Side-chain swaps in a minibinder against a Rieske protein

The target is a Rieske (2Fe-2S) protein from Gammaproteobacteria, or possibly one domain of it. The binding site consists mostly of loops, rich in aromatic and aliphatic side chains, together with a short helical stretch and charged residues on neighboring strands.

Target sequence: MKVQAARVDDIAEGTSKCVKLDGLRILLVKEKGEIFALENKCPHFGLSMEKGPISNGNITCPWHGSSFDVKTGANVDWVNSVAGIALPRWSQKLVAMGKEPQAVRTFPVTVENGSVFVNTA

The starting design is an 88-residue minibinder that meets the site with its second and third helices: SYFVRRFLRRLRRLAGGNRRLRRVLNRFEEMAEDMEEVFRDREQQAREEAEEEEEAEQLLRAIRRMRMQMMMQMMIEMTIAVFLILNQ

Here is the predicted structure of the unmutated complex.
Amino acid sequence: MKVQAARVDDIAEGTSKCVKLDGLRILLVKEKGEIFALENKCPHFGLSMEKGPISNGNITCPWHGSSFDVKTGANVDWVNSVAGIALPRWSQKLVAMGKEPQAVRTFPVTVENGSVFVNTA
Amino acid sequence: SYFVRRFLRRLRRLAGGNRRLRRVLNRFEEMAEDMEEVFRDREQQAREEAEEEEEAEQLLRAIRRMRMQMMMQMMIEMTIAVFLILNQ
Repeated sequence: MKVQAARVDDIAEGTSKCVKLDGLRILLVKEKGEIFALENKCPHFGLSMEKGPISNGNITCPWHGSSFDVKTGANVDWVNSVAGIALPRWSQKLVAMGKEPQAVRTFPVTVENGSVFVNTA
Repeated sequence: SYFVRRFLRRLRRLAGGNRRLRRVLNRFEEMAEDMEEVFRDREQQAREEAEEEEEAEQLLRAIRRMRMQMMMQMMIEMTIAVFLILNQ
């Protein structure tokens, strides 16, 4: 089931917009003219990735530096910093709280007549 | 939250004019605000989805337990960050 989520023009290149669809918080990402949809829930602590930088097809969670491929949700890098400070190896495991690297859930997107539709099923 | 804000206030007094440490503490304040929003949303969703008062209380207790764990983790992370800055 696809749901209208946003207008393409409401999302600036290289940025993201959070929308709520069917009880899910979904992050719409515009990268090189394409729109991708990921669950706005970092697998580490469940915090929002909305303010995270987007670069080279990856979004980076702003809190602990985990990064994910915006197209596939695949984990690229895992818990590596806190508040902009790189973590030494001994503290990375402590900050990860025993969580292994995980991917972010993604959703199929279609764009029709300037409108973004997301399949949440 | 009260505990994280109080801890931040104490750490800001420790930081004084240290610009790097103050910038890091500002980032932690931003993270605390995001955390509070996430848990506020979860509590609202739990109240809307529960069919009876007893079920709502059970869901809310679990959410509040997780919130407390996250607050404690954040204070640990602040301590680690301060330690790393002051020992470099």

All structures and effects on binding described here are computed, and none is measured. Each mutant is built on the running best and compared with it. Target residues are labeled as such, and all others belong to the binder.

The first mutant carries Arg10Leu, at a helix 1 position with no lasting target contact. In its presence, predicted binding appears unaffected. Leu10 also stays clear of the target, which probably explains the indifference, and the starting design remains the running best.

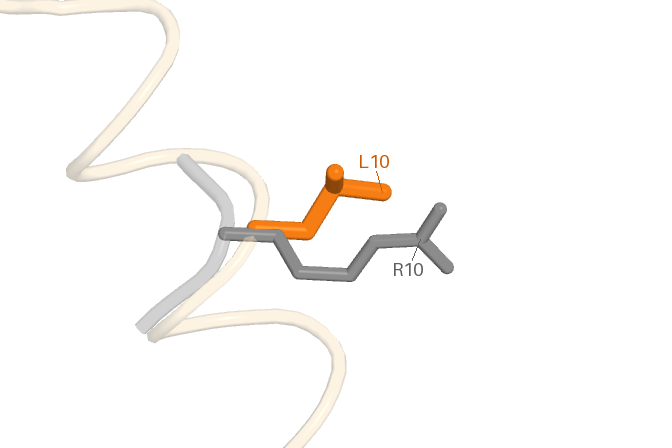
Arg10Leu, with no target residue near enough to draw; close-ups show old side chains in gray, new ones in orange and target residues in blue. Here and below, any dashes link polar atoms that lie close in one sampled model; the text counts only contacts that most of the models share.

Ile80Leu alters a helix 3 residue that rests against target Ser91 and Leu94. Given this swap, predicted binding rises. Leu80 keeps target Ser91 and exchanges target Leu94 for Trp90, suggesting that branching farther from the backbone helps it reach the indole ring. This mutant becomes the running best.

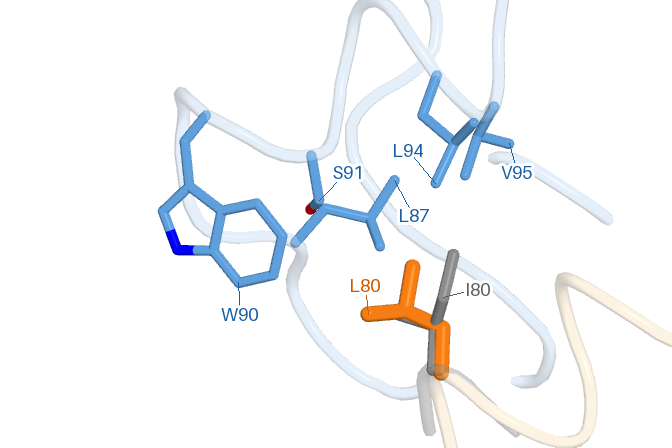
Ile80Leu with target Leu87, Trp90, Ser91, Leu94 and Val95.

The next mutant combines Glu30Tyr and Leu84Pro. Glu30 lies against target Trp63, and Leu84 against target Ile85 and Pro88. In this model, the pair appears to leave the binder far worse at binding. No reliable bound arrangement emerges. Proline may distort helix 3, although its effect cannot be separated from that of the tyrosine.

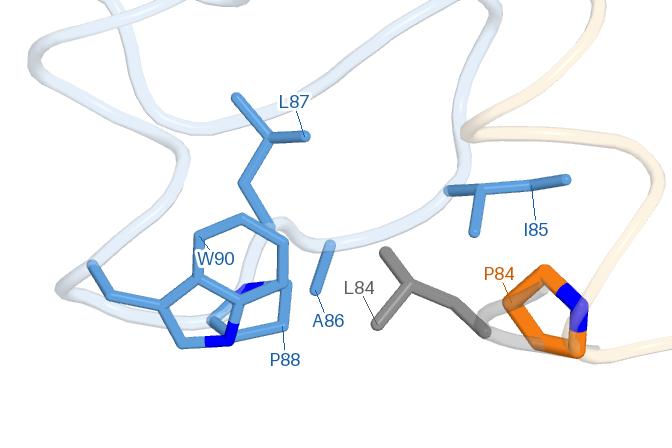
Leu84Pro with target Ile85, Ala86, Leu87, Pro88 and Trp90.

Arg27Val and Asp34Asn both fall in helix 2. Arg27 hydrogen-bonds to the backbone of target Pro62 and touches target Ala83, while Asp34 touches target Leu47 and hydrogen-bonds to target Trp63 and the target Ser48 backbone. The pair appears beneficial to predicted binding. Val27 lies against target Trp63 and Ala83, and Asn34 retains the Ser48 bond but not the Trp63 bond. Met31 additionally reaches target His64, and Glu77 target Phe45. Shedding charge beside this largely nonpolar surface may help, though neither swap is tested alone. Both enter the running best.

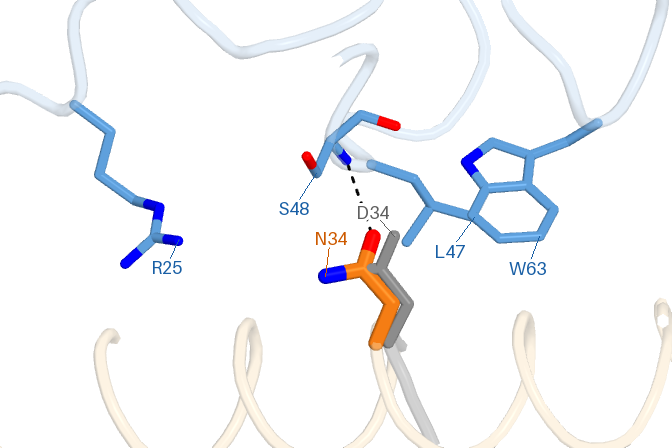
Asp34Asn with target Arg25, Leu47, Ser48 and Trp63.

Asp41Lys is paired with Glu77Asp. Asp41 has no stable contact in the running best, whereas Glu77 hydrogen-bonds to target His64 and lies among target Phe45, Val82 and Val95. With these swaps present, predicted binding appears greatly diminished. Lys41 brings a positive charge near target Lys20. The shorter Asp77 keeps its hydrogen bond but loses target Phe45 and Val95, and Phe28 leaves target Val82. Repulsion and reduced packing are both plausible causes.

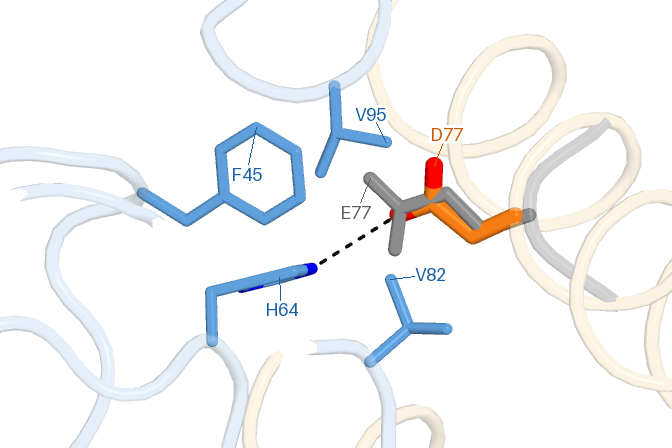
Glu77Asp with target Phe45, His64, Val82 and Val95.

Another mutant carries Val24Thr, Val27Met, Asn34Phe and Phe39Val. Val24 touches target Ile85, Val27 target Trp63 and Ala83, and Asn34 target Leu47 and Ser48; Phe39 has no regular partner. Given these swaps, predicted binding drops sharply. Thr24 only grazes the target, Met27 loses target Trp63, and Phe34 cannot hydrogen-bond to the target Ser48 backbone, while Val39 remains out of contact. Any of these losses may contribute.

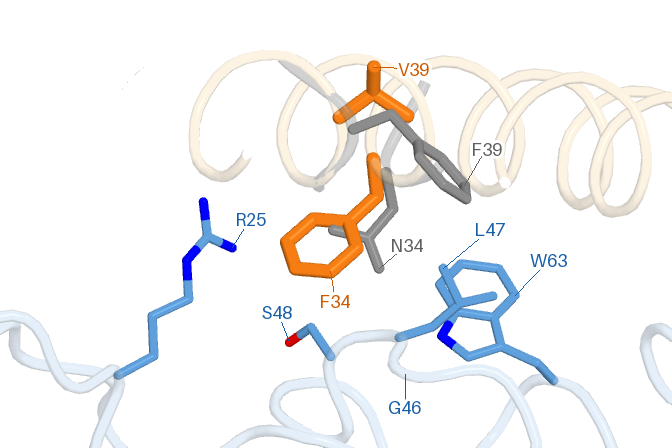
Asn34Phe and Phe39Val with target Arg25, Gly46, Leu47, Ser48 and Trp63.

Arg20Leu and Met31Ile replace a residue that brushes target Ile85 and one that spans target Leu47, Trp63 and His64. In this model, they appear to leave the binder much worse at binding. Leu20 is as marginal as the arginine, but Ile31 retains only target Trp63. The likelier cause is therefore that short, branched isoleucine lacks methionine's flexible reach, although the swap is not isolated.

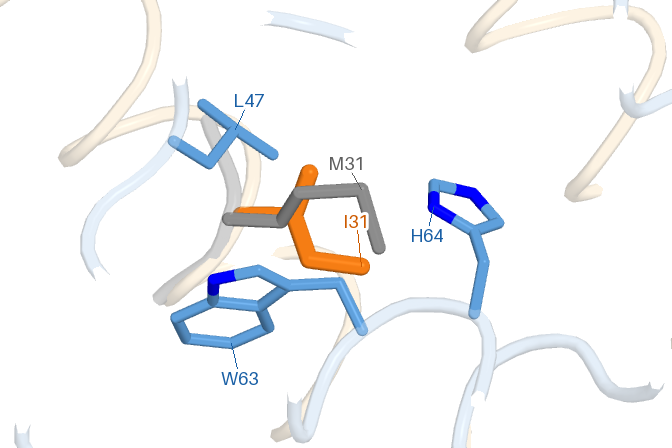
Met31Ile with target Leu47, Trp63 and His64.

Phe28Trp and Asn34Gly change a ring lying on target Val82 and Ala83 and the amide bonded to the target Ser48 backbone. Together they appear strongly detrimental to predicted binding. Neither new residue holds a contact, and Met31 loses target His64. Tryptophan may be too bulky here, while glycine removes the hydrogen-bonding side chain and may loosen the helix.

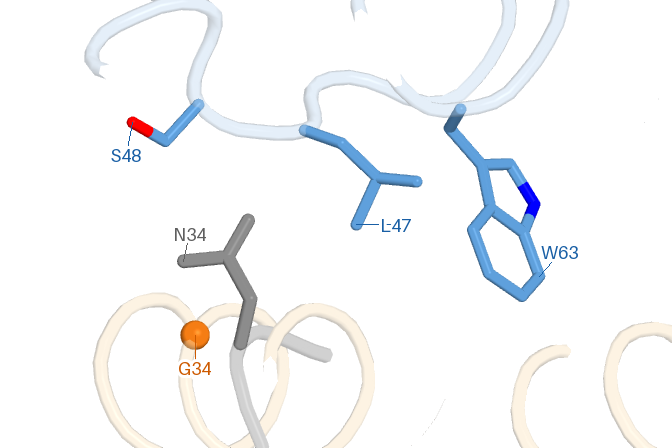
Asn34Gly with target Leu47, Ser48 and Trp63.

Arg42Glu reverses a helix 2 charge that sits near the similarly charged target Lys41. In its presence, computed binding appears unaffected. Glu42 finds no partner, and the repulsion it removes is presumably weak. Arg42 stays in the running best.

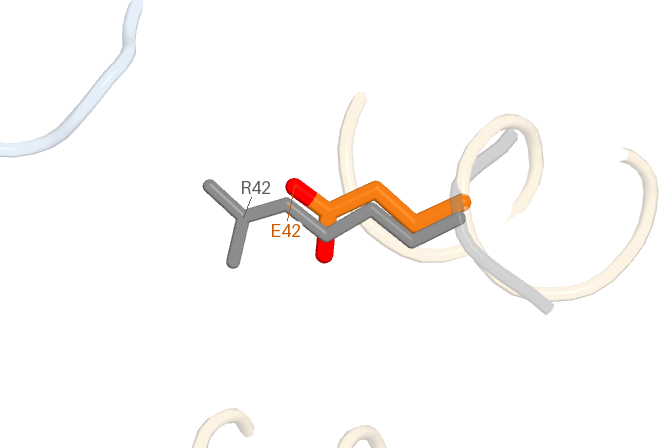
Arg42Glu, with no target residue in drawing range.

Gln45Asn shortens a helix 2 side chain that makes no consistent contact. Given this swap, predicted binding stays level. Asn45 just brushes target Gly23 and Asp41 forms a salt bridge with target Arg25, apparently too little to matter. The swap is not retained at this step.

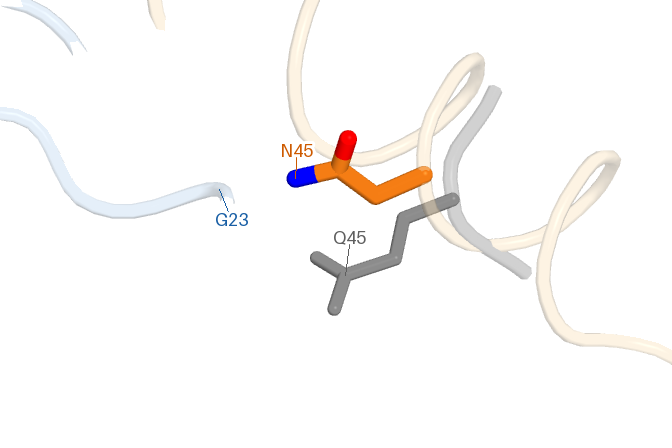
Gln45Asn with target Gly23.

Glu49Phe puts an aromatic ring one turn farther along, where the glutamate has no stable partner. In this model, it appears to leave the binder no better or worse at binding. Phe49 also fails to engage the target, the likely reason, though Asp41 again pairs with target Arg25. The running best is unchanged.

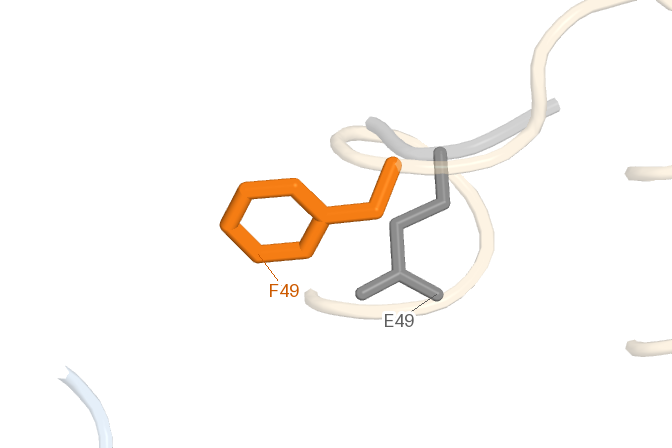
Glu49Phe, with no target residue close enough to show.

Phe28Trp recurs with Ile76Gln, Glu77Thr and Phe83Leu. Phe28 covers target Val82 and Ala83, Ile76 touches target Leu94, Glu77 bonds to target His64, and Phe83 skims target Trp90. The set appears severely detrimental to predicted binding. The complex has no dependable geometry, so no single cause can be assigned, but threonine is probably too short to replace Glu77.

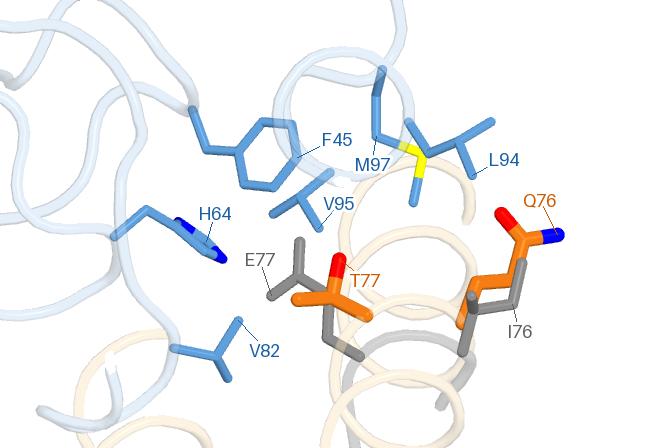
Glu77Thr and Ile76Gln with target Phe45, His64, Val82, Leu94, Val95 and Met97.

Arg6Lys exchanges basic residues at a helix 1 position that does not engage the target. In its presence, modelled binding appears unaffected. Lys6 likewise makes no contact, and although Glu77 slips off target Phe45, that loss seems tolerable. The swap is not carried forward.

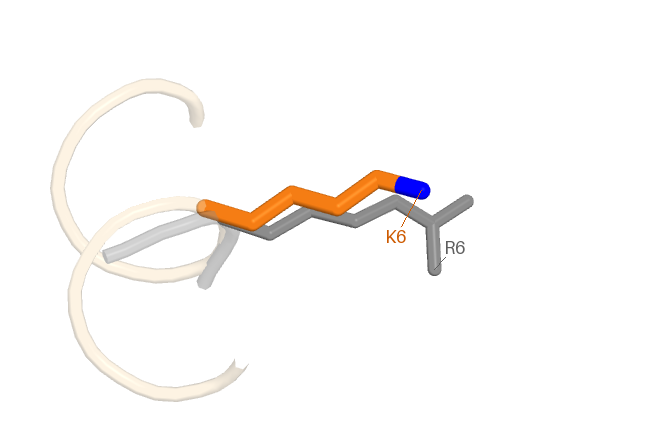
Arg6Lys, with no target residue near enough to appear.

Val24Trp is combined with Gln73Met. Val24 touches target Ile85, while Gln73 lies against target Phe45 and Met97 and hydrogen-bonds to the target Leu94 backbone. Given both swaps, predicted binding drops. Trp24 adds packing and backbone hydrogen bonds at target Val82 and Ala83, but Val27 loses target Trp63 and Phe28 loses target Ala83. Met73 gains target Val95 and forfeits the hydrogen bond. The new contacts may not repay the displaced ones.

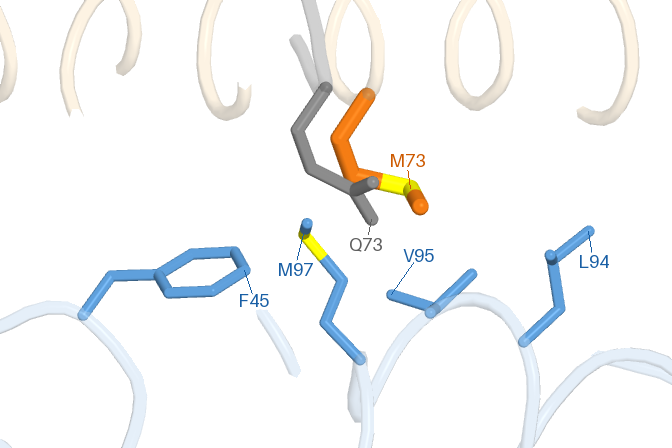
Gln73Met with target Phe45, Leu94, Val95 and Met97.

Glu77Met and Leu80Gln replace the partner of target His64 and the residue resting on target Trp90 and Ser91. In this model, they appear to leave the binder far worse at binding. Its placement becomes uncertain, so new contacts cannot be read. Removing a carboxylate from beside the histidine and putting an amide on the tryptophan may both be costly.

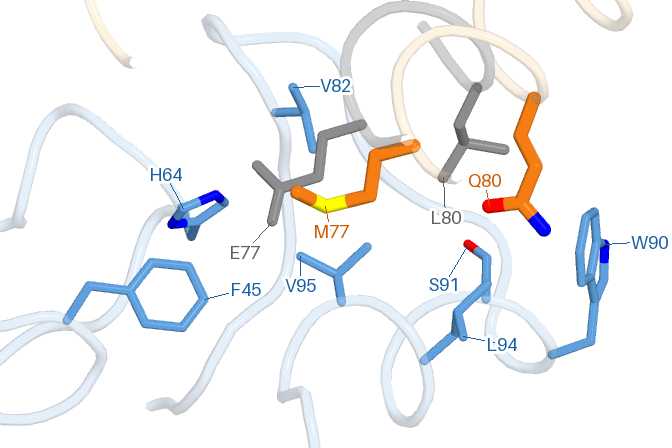
Glu77Met and Leu80Gln with target Phe45, His64, Val82, Trp90, Ser91, Leu94 and Val95.

Met35Leu changes a helix 2 residue in glancing contact with target Leu47. It appears inconsequential for predicted binding. Leu35 sits more firmly against that leucine, but the two nonpolar side chains seem interchangeable here, and Met35 is kept.

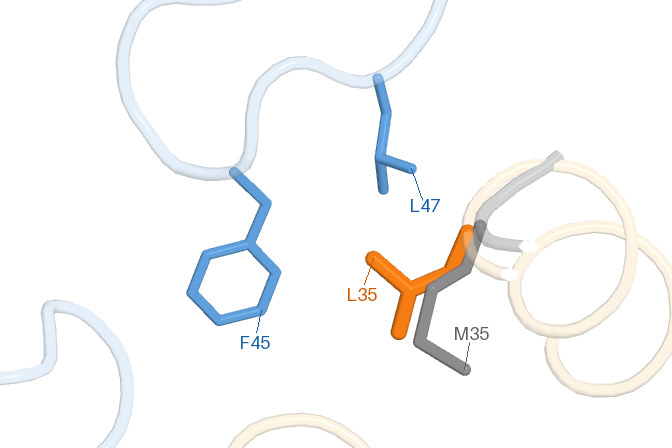
Met35Leu with target Phe45 and Leu47.

Glu77Arg and Ile85Asp alter the glutamate at target His64 and a binder isoleucine that touches the target's own Ile85. In their presence, predicted binding appears greatly diminished. No trustworthy complex results. Arginine reverses the charge beside the histidine, and aspartate puts a charge against a nonpolar partner; either could be responsible.

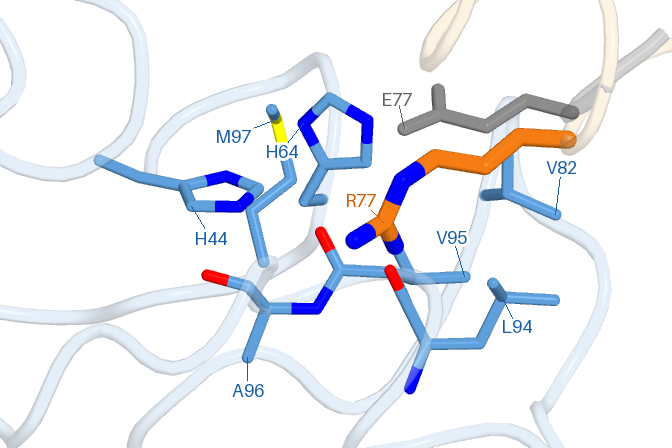
Glu77Arg, overlaid on the earlier design's pose, with target His44, His64, Val82, Leu94, Val95 and Met97.

Gln45Asn and Glu49Phe return alongside Met74Ile and Phe83Tyr. Of the original residues, only Phe83 touches the target, and only lightly, at Trp90. Given these swaps, predicted binding rises. Asn45 hydrogen-bonds to target Lys20 and the target Gly23 backbone, and Phe49 lies over that glycine. Ile74 and Met31 reach target Phe45 as Glu77 leaves it, and Tyr83 settles on target Trp90. Because Gln45Asn and Glu49Phe are each neutral alone, the gain probably depends on the helix 3 swaps or on the combination. All four are kept.

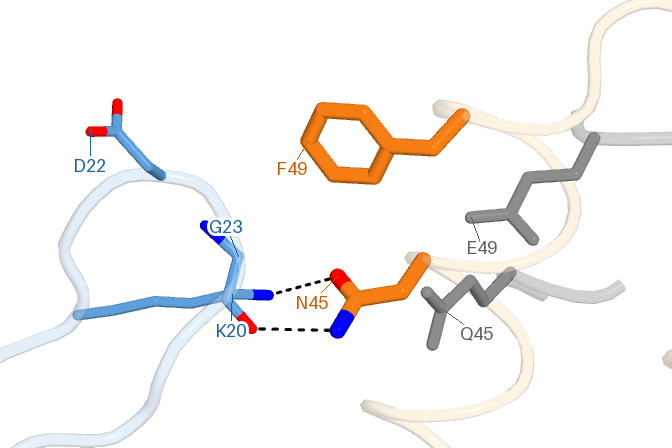
Gln45Asn and Glu49Phe with target Lys20, Asp22 and Gly23.

This mutant is the best design overall, with a confidently modelled interface and much better predicted binding than the start. It carries Arg27Val, Asp34Asn, Gln45Asn, Glu49Phe, Met74Ile, Ile80Leu and Phe83Tyr.

Final sequence: SYFVRRFLRRLRRLAGGNRRLRRVLNVFEEMAENMEEVFRDREQNAREFAEEEEEAEQLLRAIRRMRMQMMMQIMIEMTLAVYLILNQ

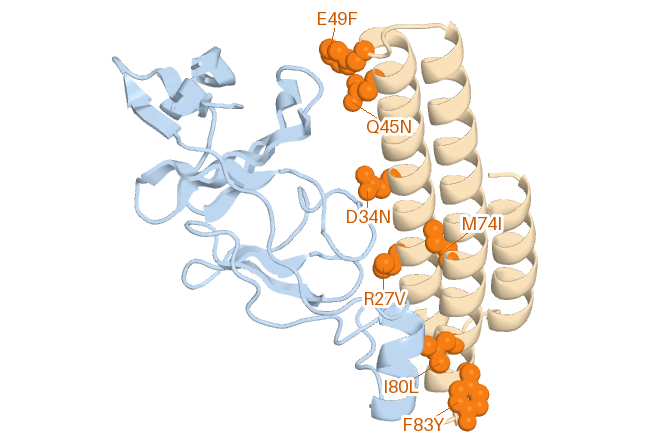
The final complex, with the target in pale blue, the binder in pale orange and side chains that differ from the start as orange spheres.

The predictions favor nonpolar packing from two helices, secured by well-placed hydrogen bonds. On helix 2, they favor compact Val24 and Val27 and aromatic Phe28 along target Trp63, Val82, Ala83 and Ile85, flexible Met31 across target Phe45, Leu47, Trp63 and His64, and a small polar Asn34 at the target Ser48 backbone. Farther along, Glu37, Asp41 and Asn45 complement target Arg25 and Lys20. On helix 3, they favor Gln73 at the target Leu94 backbone, Ile74 on target Phe45, a full-length Glu77 at target His64, Leu80 and Tyr83 on target Trp90, and nonpolar residues at 84 and 85. Only Ile80Leu improves predicted binding in isolation, so the other preferences are less certain.

The same predictions argue against replacing Glu77, placing tryptophan at 24 or 28, shortening Met31, losing the hydrogen bond at 34, setting lysine near target Lys20, or introducing proline or polar groups into the nonpolar face of helix 3. Each of these is seen only in combination with other swaps. The single swaps tried in helix 1 and at the interface margins make little computed difference.